Target, a bacterial DUF736 domain-containing protein: MATIGTFTSTENGFTGSIRTLALNVKARISRVENPSDKGPQFRVYAGSVELGAAWQKTSEQGRDYLSVKLDDPSFPAPIYATLAEVEGEDGLQLIWSRPNRD

Starting design, a 92-residue minibinder: SKFERRMRKYRRQMRYYNRKGSRYNRKYVKAYRRYMALKRAGDDSRRVRRILRRLRRQMDFYWDLMADANDKEMEAFFRLEDEQRAARAAAQ

Folding the sequences together gives this model.
Amino acid sequence: MATIGTFTSTENGFTGSIRTLALNVKARISRVENPSDKGPQFRVYAGSVELGAAWQKTSEQGRDYLSVKLDDPSFPAPIYATLAEVEGEDGLQLIWSRPNRD
Amino acid sequence: SKFERRMRKYRRQMRYYNRKGSRYNRKYVKAYRRYMALKRAGDDSRRVRRILRRLRRQMDFYWDLMADANDKEMEAFFRLEDEQRAARAAAQ
């Protein structure tokens, strides 16, 4: 598990930053108006560039989180991450599990 | 903890799905380059376009499984946080 971004709530979503070796950008997660039944509730932007989408989820225990997909032509594969509150951290953390490591 | 074991399970699944999806993505990139070369030359590109559609479906199959495994790993992590919090409270 690694934190690759930090975000705070806004009226229409979230604002923050994404920081990896390849990305160091300010980002917005903006609510989609009238989303389709299976479509994302949010889209992820850096400036005018759409980086991905997010789906609102609630765990069986009632914890709310966003399931985030980041997908850009420069990526060799999509990045799947989670936006959630984490104990001991202010705001919301964008958390990535490294799938290519033990 | 049972939640740590659950996280390891889903992480193993994510590794497998990532390998599979990435393999198809590399094939997709190669096929896309060939498709564009055929189009630029004015040659028939219909067969390669069908290959691109197939590869996209195969990638999406594994990317969807990866997304589900990631959600489940994160939910297990939330359970682990709850367990650790309860343990600290009991120790005080």

The site spans target strands, which present Lys57, Tyr65, Ser67, Tyr80 and Thr82, and the neighboring loops. Binder helix 2 lies across the strands, while helix 1 meets target Pro76 and the tail from Ser97 to Asp102. Every structure and binding effect described here is computed, not measured. Each design modifies the current lead, initially the starting sequence, and replaces it only if predicted to be better.

## Design 1: E73K

Binder Glu73, in helix 2, rests against target Met1 and hydrogen-bonds to Ser97. With E73K, the binder is predicted to bind about as before. Lysine keeps the Ser97 bond but leaves Met1, suggesting that the serine accepts a partner of either charge.

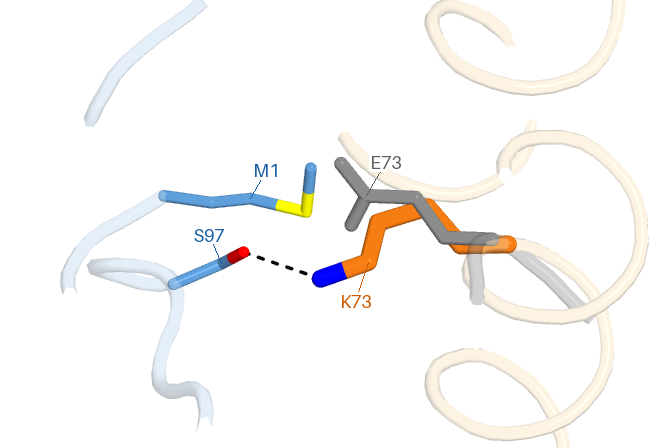
E73K beside target Met1 and Ser97, with the old side chain gray, the new one orange and target residues blue. In every panel, a dashed line is a polar contact in that particular model; the text counts only contacts that most of the models share.

## Design 2: E81L

Binder Glu81, in helix 2, forms a salt bridge with target Arg63 and a hydrogen bond to the Glu87 backbone. E81L is modelled as binding-neutral. Leucine only grazes target Val86, so those polar contacts appear dispensable.

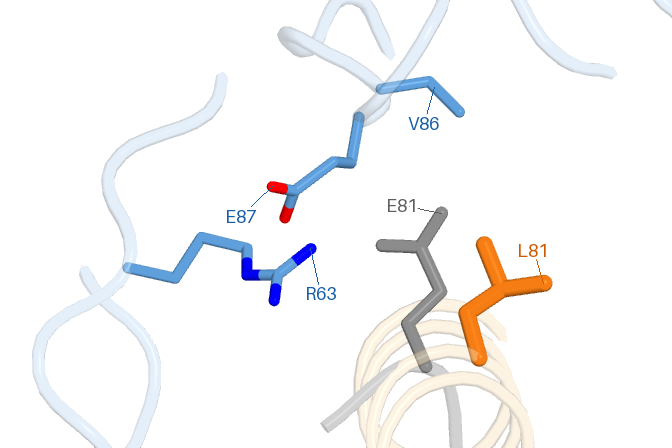
E81L beside target Arg63, Val86 and Glu87.

## Design 3: D71S

Binder Asp71, in helix 2, pairs with target Lys57, hydrogen-bonds to Ser67 and leans on Tyr65. D71S is predicted to be unfavorable for binding. Serine scarcely reaches the last two, and losing the charge that complements Lys57 is a likely cause.

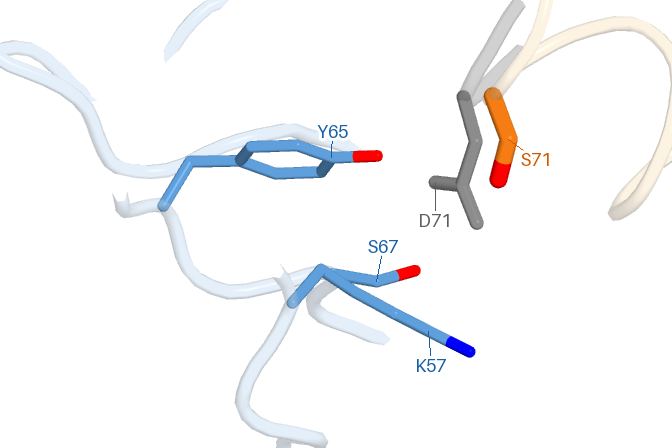
D71S beside target Lys57, Tyr65 and Ser67.

## Design 4: R15A/D71P/R79G/E81M

Binder Arg15, in helix 1, runs along target Pro99 to Asp102, pairing with the latter. Binder Asp71, Arg79 and Glu81 engage target Lys57, Gln61 and Arg63, respectively. Together, the substitutions make predicted binding worse. Alanine keeps only target Asn100, and the other positions lose nearly all contact. Proline and glycine may also destabilize helix 2, but no single cause is isolated.

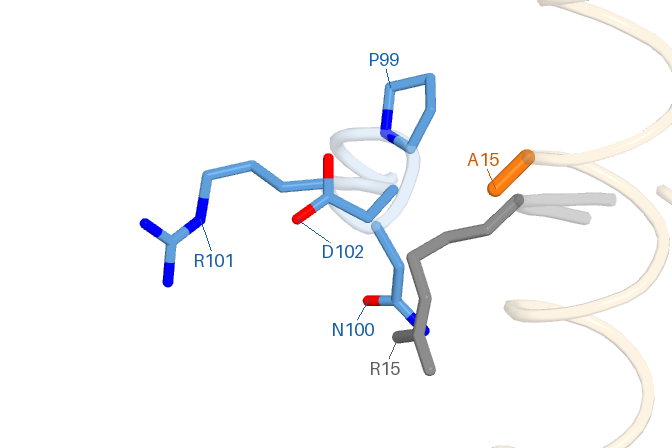
R15A beside target Pro99, Asn100, Arg101 and Asp102.

## Design 5: A69L

Binder Ala69, in helix 2, has no lasting contact with the target. A69L is a large predicted loss for binding. Leucine has none either, and the shifts elsewhere do not explain so large an effect. Its bulk may disturb the binder's own packing.

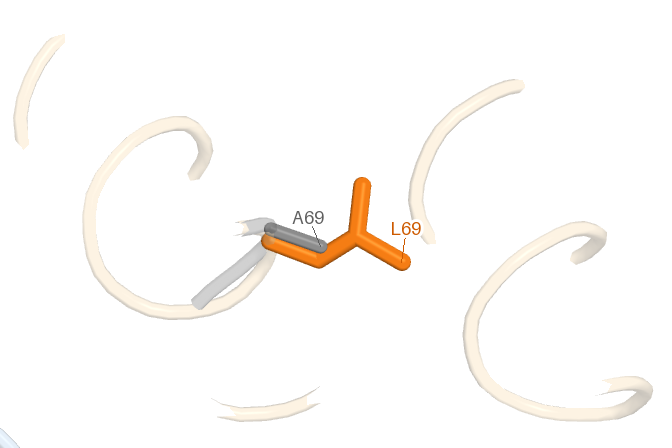
A69L, with no target residue close enough to draw.

## Design 6: N18Y

Binder Asn18, in helix 1, touches target Pro99. N18Y is computed to be favorable for binding and becomes the current lead. Tyrosine also reaches target Ala77 and Asn100, while binder Arg11 gains a hydrogen bond to target Ser97. The large ring probably helps by spanning two target loops.

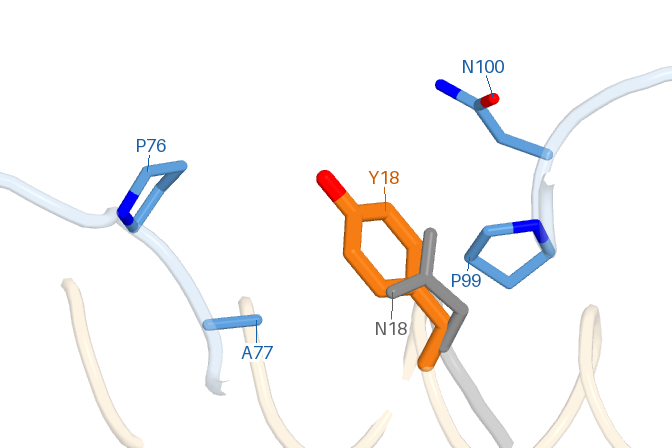
N18Y beside target Pro76, Ala77, Pro99 and Asn100.

## Design 7: E73K

Binder Glu73 still contacts target Met1 and Ser97. With Tyr18 present, E73K is predicted to make the binder bind better, and is carried forward. Lysine retains the Ser97 bond, while binder Arg19 and Asn70 gain hydrogen bonds to target Asn100 and Thr82. The contrast with Design 1 suggests an indirect benefit that depends on the surrounding sequence.

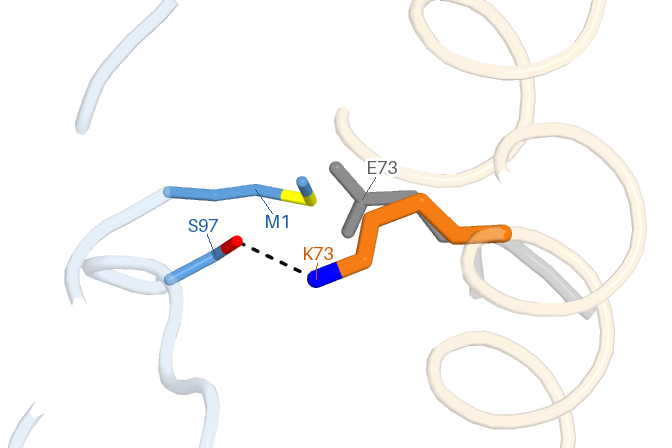
E73K beside target Met1 and Ser97.

## Design 8: D71E

This substitution lengthens binder Asp71, the partner of target Lys57, Ser67 and Tyr65, by one methylene. D71E is modelled as a large loss for binding. Glutamate keeps the salt bridge and hydrogen bond, but both it and binder Glu75 stop packing against target Tyr65. Charge alone seems insufficient without the short side chain.

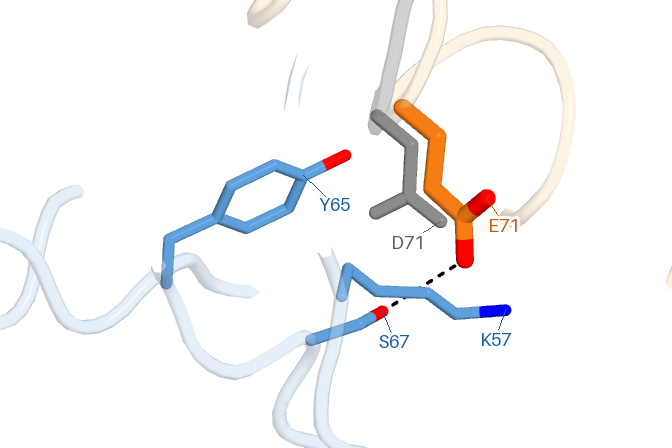
D71E beside target Lys57, Tyr65 and Ser67.

## Design 9: N25R

Binder Asn25, in helix 1, now only brushes target Pro76. N25R is predicted to be neutral for binding. Arginine lies against that proline and hydrogen-bonds to its backbone, a gain perhaps offset by the cost of ordering a flexible side chain.

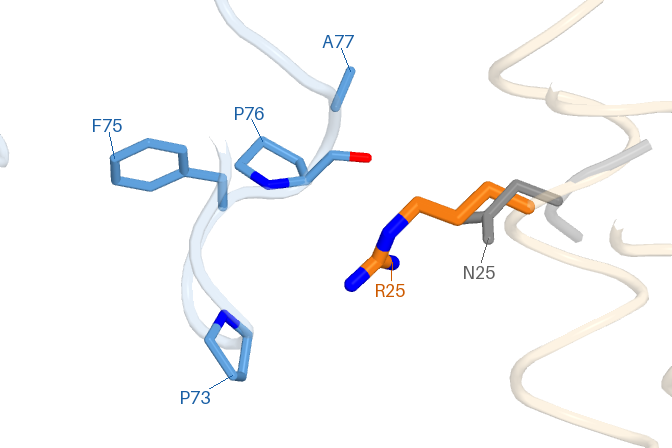
N25R beside target Pro73, Phe75, Pro76 and Ala77.

## Design 10: D44S

Binder Asp44 sits in a loop outside the interface. D44S leaves predicted binding essentially unchanged, presumably because serine does not engage the target either.

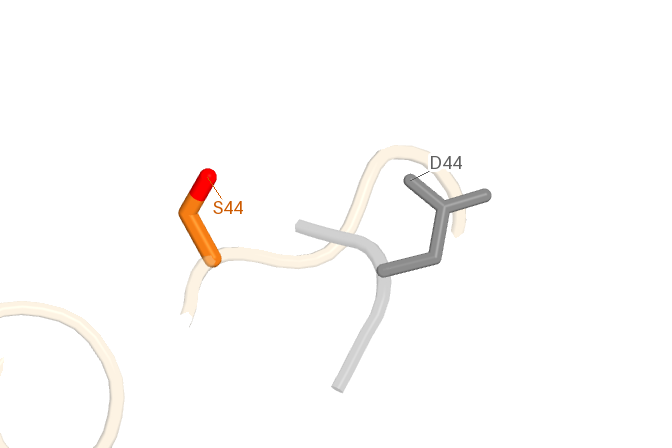
D44S, with the old binder laid onto the new pose and no target residue nearby.

## Design 11: R11T/R19H/M74V/F78Y

Binder Arg11 and Arg19 hydrogen-bond to the target's tail. In helix 2, Met74 contacts target Met1, Thr82 and Ile95, and Phe78 contacts target Arg63, Tyr65 and Ala84. The combination is a large computed loss for binding, and the binder cannot be placed reliably. Disrupted hydrophobic packing is plausible, though any of the substitutions could contribute.

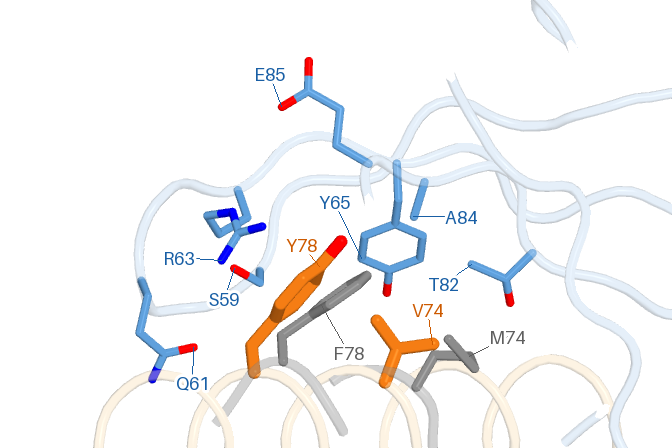
F78Y and M74V near target Arg63, Tyr65, Thr82 and Ala84.

## Design 12: N70A

Binder Asn70, in helix 2, hydrogen-bonds to target Thr82. N70A is predicted to be strongly unfavorable for binding. Alanine cannot make that bond and only skims target Tyr80. Binder Arg11, Arg19 and Asp71 also lose contacts, so the bond may help seat this lead.

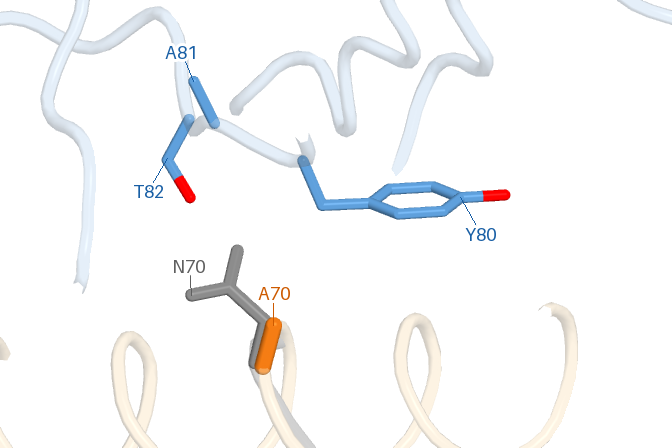
N70A beside target Tyr80, Ala81 and Thr82.

## Design 13: R19T

Binder Arg19, in helix 1, hydrogen-bonds to target Asn100. With R19T, the binder is expected to bind about equally well. Threonine loses the contact, suggesting that this bond adds little.

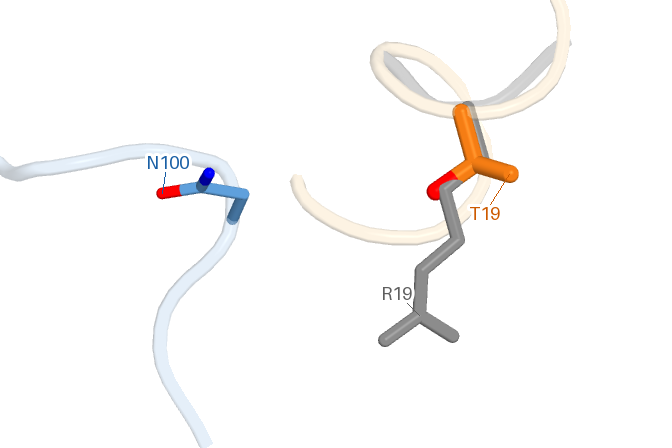
R19T beside target Asn100.

## Design 14: R11Q/N25R/A67G/E81Q

Binder Arg11 bonds to target Ser97 and the backbone of Arg98 and Arg101. Binder Asn25, Ala67 and Glu81 meet target Pro76, Tyr80 and Arg63, respectively, with Glu81 also near the like-charged target Glu87. The set is a predicted gain for binding and becomes the current lead.

Binder Gln11 bonds to the target backbone at Arg98, Pro99 and Arg101, and Arg25 does so at Pro76. Gly67 and Gln81 make only faint contact, while binder Arg15 and Trp63 gain backbone hydrogen bonds with target Pro99 and Tyr80. Better backbone pairing and reduced repulsion may both help, but no substitution can claim the credit alone.

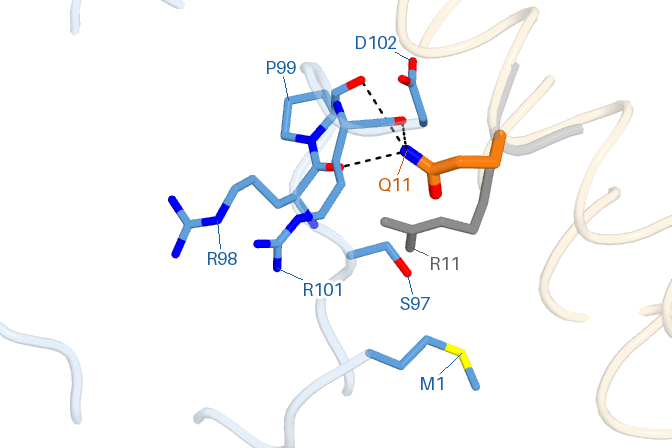
R11Q beside target Met1, Ser97, Arg98, Pro99, Arg101 and Asp102.

## Design 15: Y18V

Binder Tyr18 spans target Ala77, Pro99 and Asn100. Y18V is modelled as unfavorable for binding. Valine holds none of them, supporting the inference that this position needs reach.

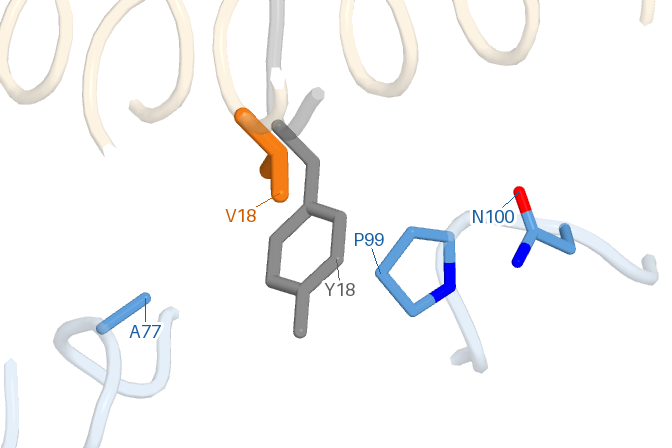
Y18V beside target Ala77, Pro99 and Asn100.

## Design 16: Q11D/D71I/E75Y/F78E

Binder Gln11 holds the target's tail, Asp71 pairs with target Lys57, and Glu75 and Phe78 both lie against target Tyr65. These substitutions make predicted binding far worse, leaving no trustworthy pose. Removing the salt bridge and putting a charge where a ring packed are possible causes that cannot be separated from the other changes.

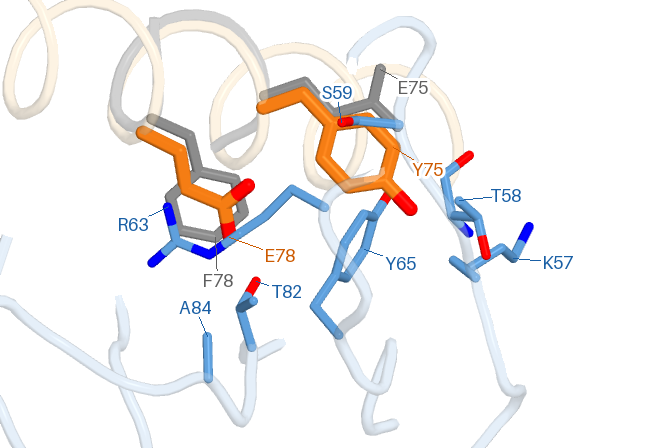
F78E and E75Y laid onto the earlier pose, near target Lys57, Ser59, Arg63, Tyr65 and Ala84.

## Design 17: W63Y/K73T/E75V/R85N

Along binder helix 2, Trp63 contacts target Ala77, Pro78 and Tyr80; Lys73, target Met1 and Ser97; Glu75, target Ser59 and Tyr65; and Arg85, target Glu87. The set is a large predicted loss for binding. Binder Tyr63 preserves its contacts, but Thr73 and Val75 lose their hydrogen bonds, and Asn85 trades a salt bridge for a hydrogen bond. Binder Gln11 also releases the target's tail. These polar losses probably add up.

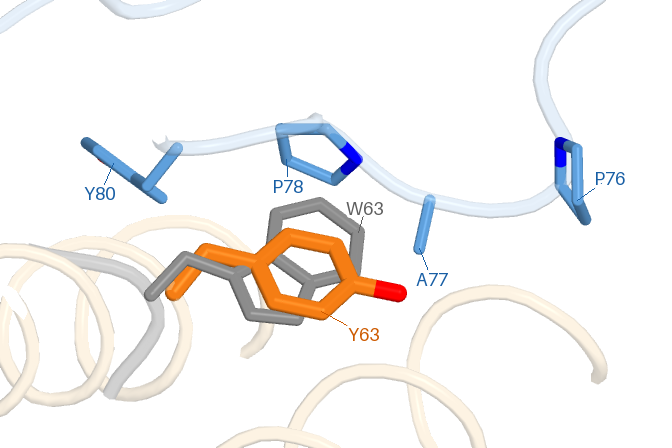
W63Y beside target Pro76, Ala77, Pro78 and Tyr80.

## Design 18: Q11R/Y18F/R25N/G67A

Binder Gln11 and Arg25, which bond to target backbone, revert along with Gly67 near target Tyr80. Binder Tyr18, between the target loops, loses its hydroxyl. The combination is computed to be unfavorable for binding. Asn25 keeps the bond to target Pro76 and Ala67 regains packing on target Tyr80, but Arg11 makes only glancing contacts and Phe18 misses target Ala77. Either of those losses may matter.

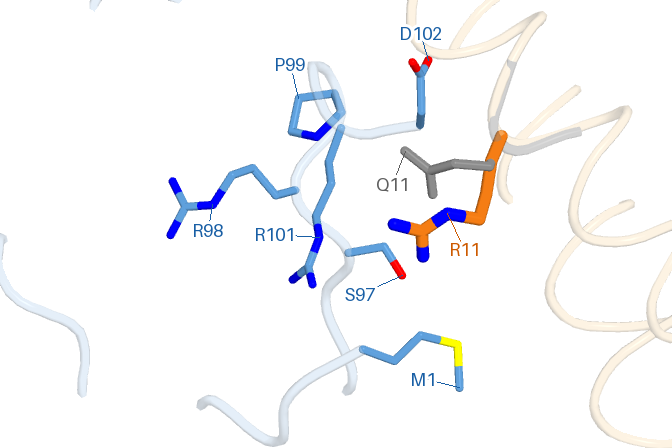
Q11R beside target Met1, Ser97, Arg98, Pro99, Arg101 and Asp102.

## Design 19: N70A

In the current lead, binder Asn70 rests on target Tyr80 without bonding to Thr82. N70A leaves predicted binding about the same. Alanine again only skims Tyr80. Unlike in Design 12, there is no Thr82 bond to lose, which may explain the tolerance.

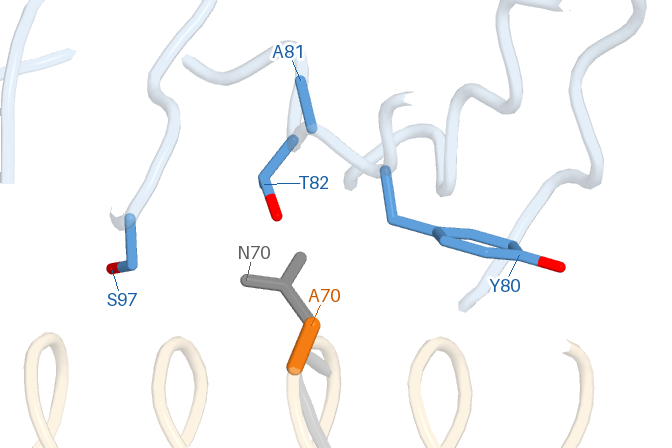
N70A beside target Tyr80, Ala81, Thr82 and Ser97.

## What this target wants

The best overall is Design 14, which carries R11Q/N18Y/N25R/A67G/E73K/E81Q and is predicted to bind far better than the start.

Final sequence: SKFERRMRKYQRQMRYYYRKGSRYRRKYVKAYRRYMALKRAGDDSRRVRRILRRLRRQMDFYWDLMGDANDKKMEAFFRLQDEQRAARAAAQ

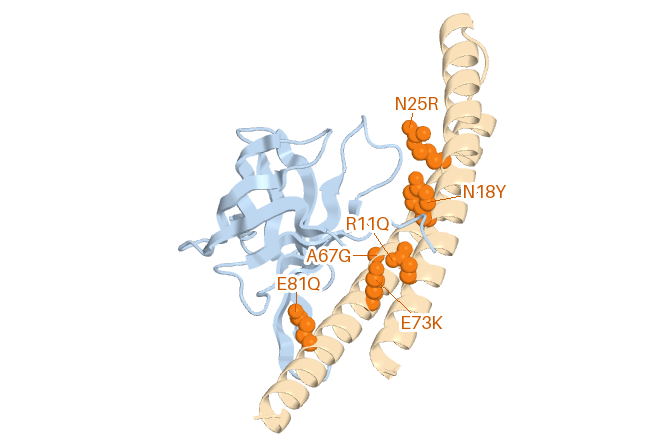
The final complex, with the target pale blue, the binder pale orange and side chains that differ from the start as orange spheres.

The predictions most clearly favor two binder residues: a short, acidic Asp71 facing target Lys57 and Ser67, and a large aromatic Tyr18 bridging target Ala77 and Pro99. Binder Lys73 helps once Tyr18 is present, and Asn70 matters when it bonds to target Thr82.

Grouped substitutions give less certain support to binder Gln11 for hydrogen bonds to the tail backbone, hydrophobic Met74 and Phe78 over the strands, and Glu75 and Arg85 as polar partners for target Tyr65 and Glu87. Binder positions 19, 25, 44 and 81 tolerate the single substitutions tried.

The predictions argue against lengthening or neutralizing binder Asp71, shrinking Tyr18, or adding bulk at Ala69, even though that alanine makes no lasting contact with the target.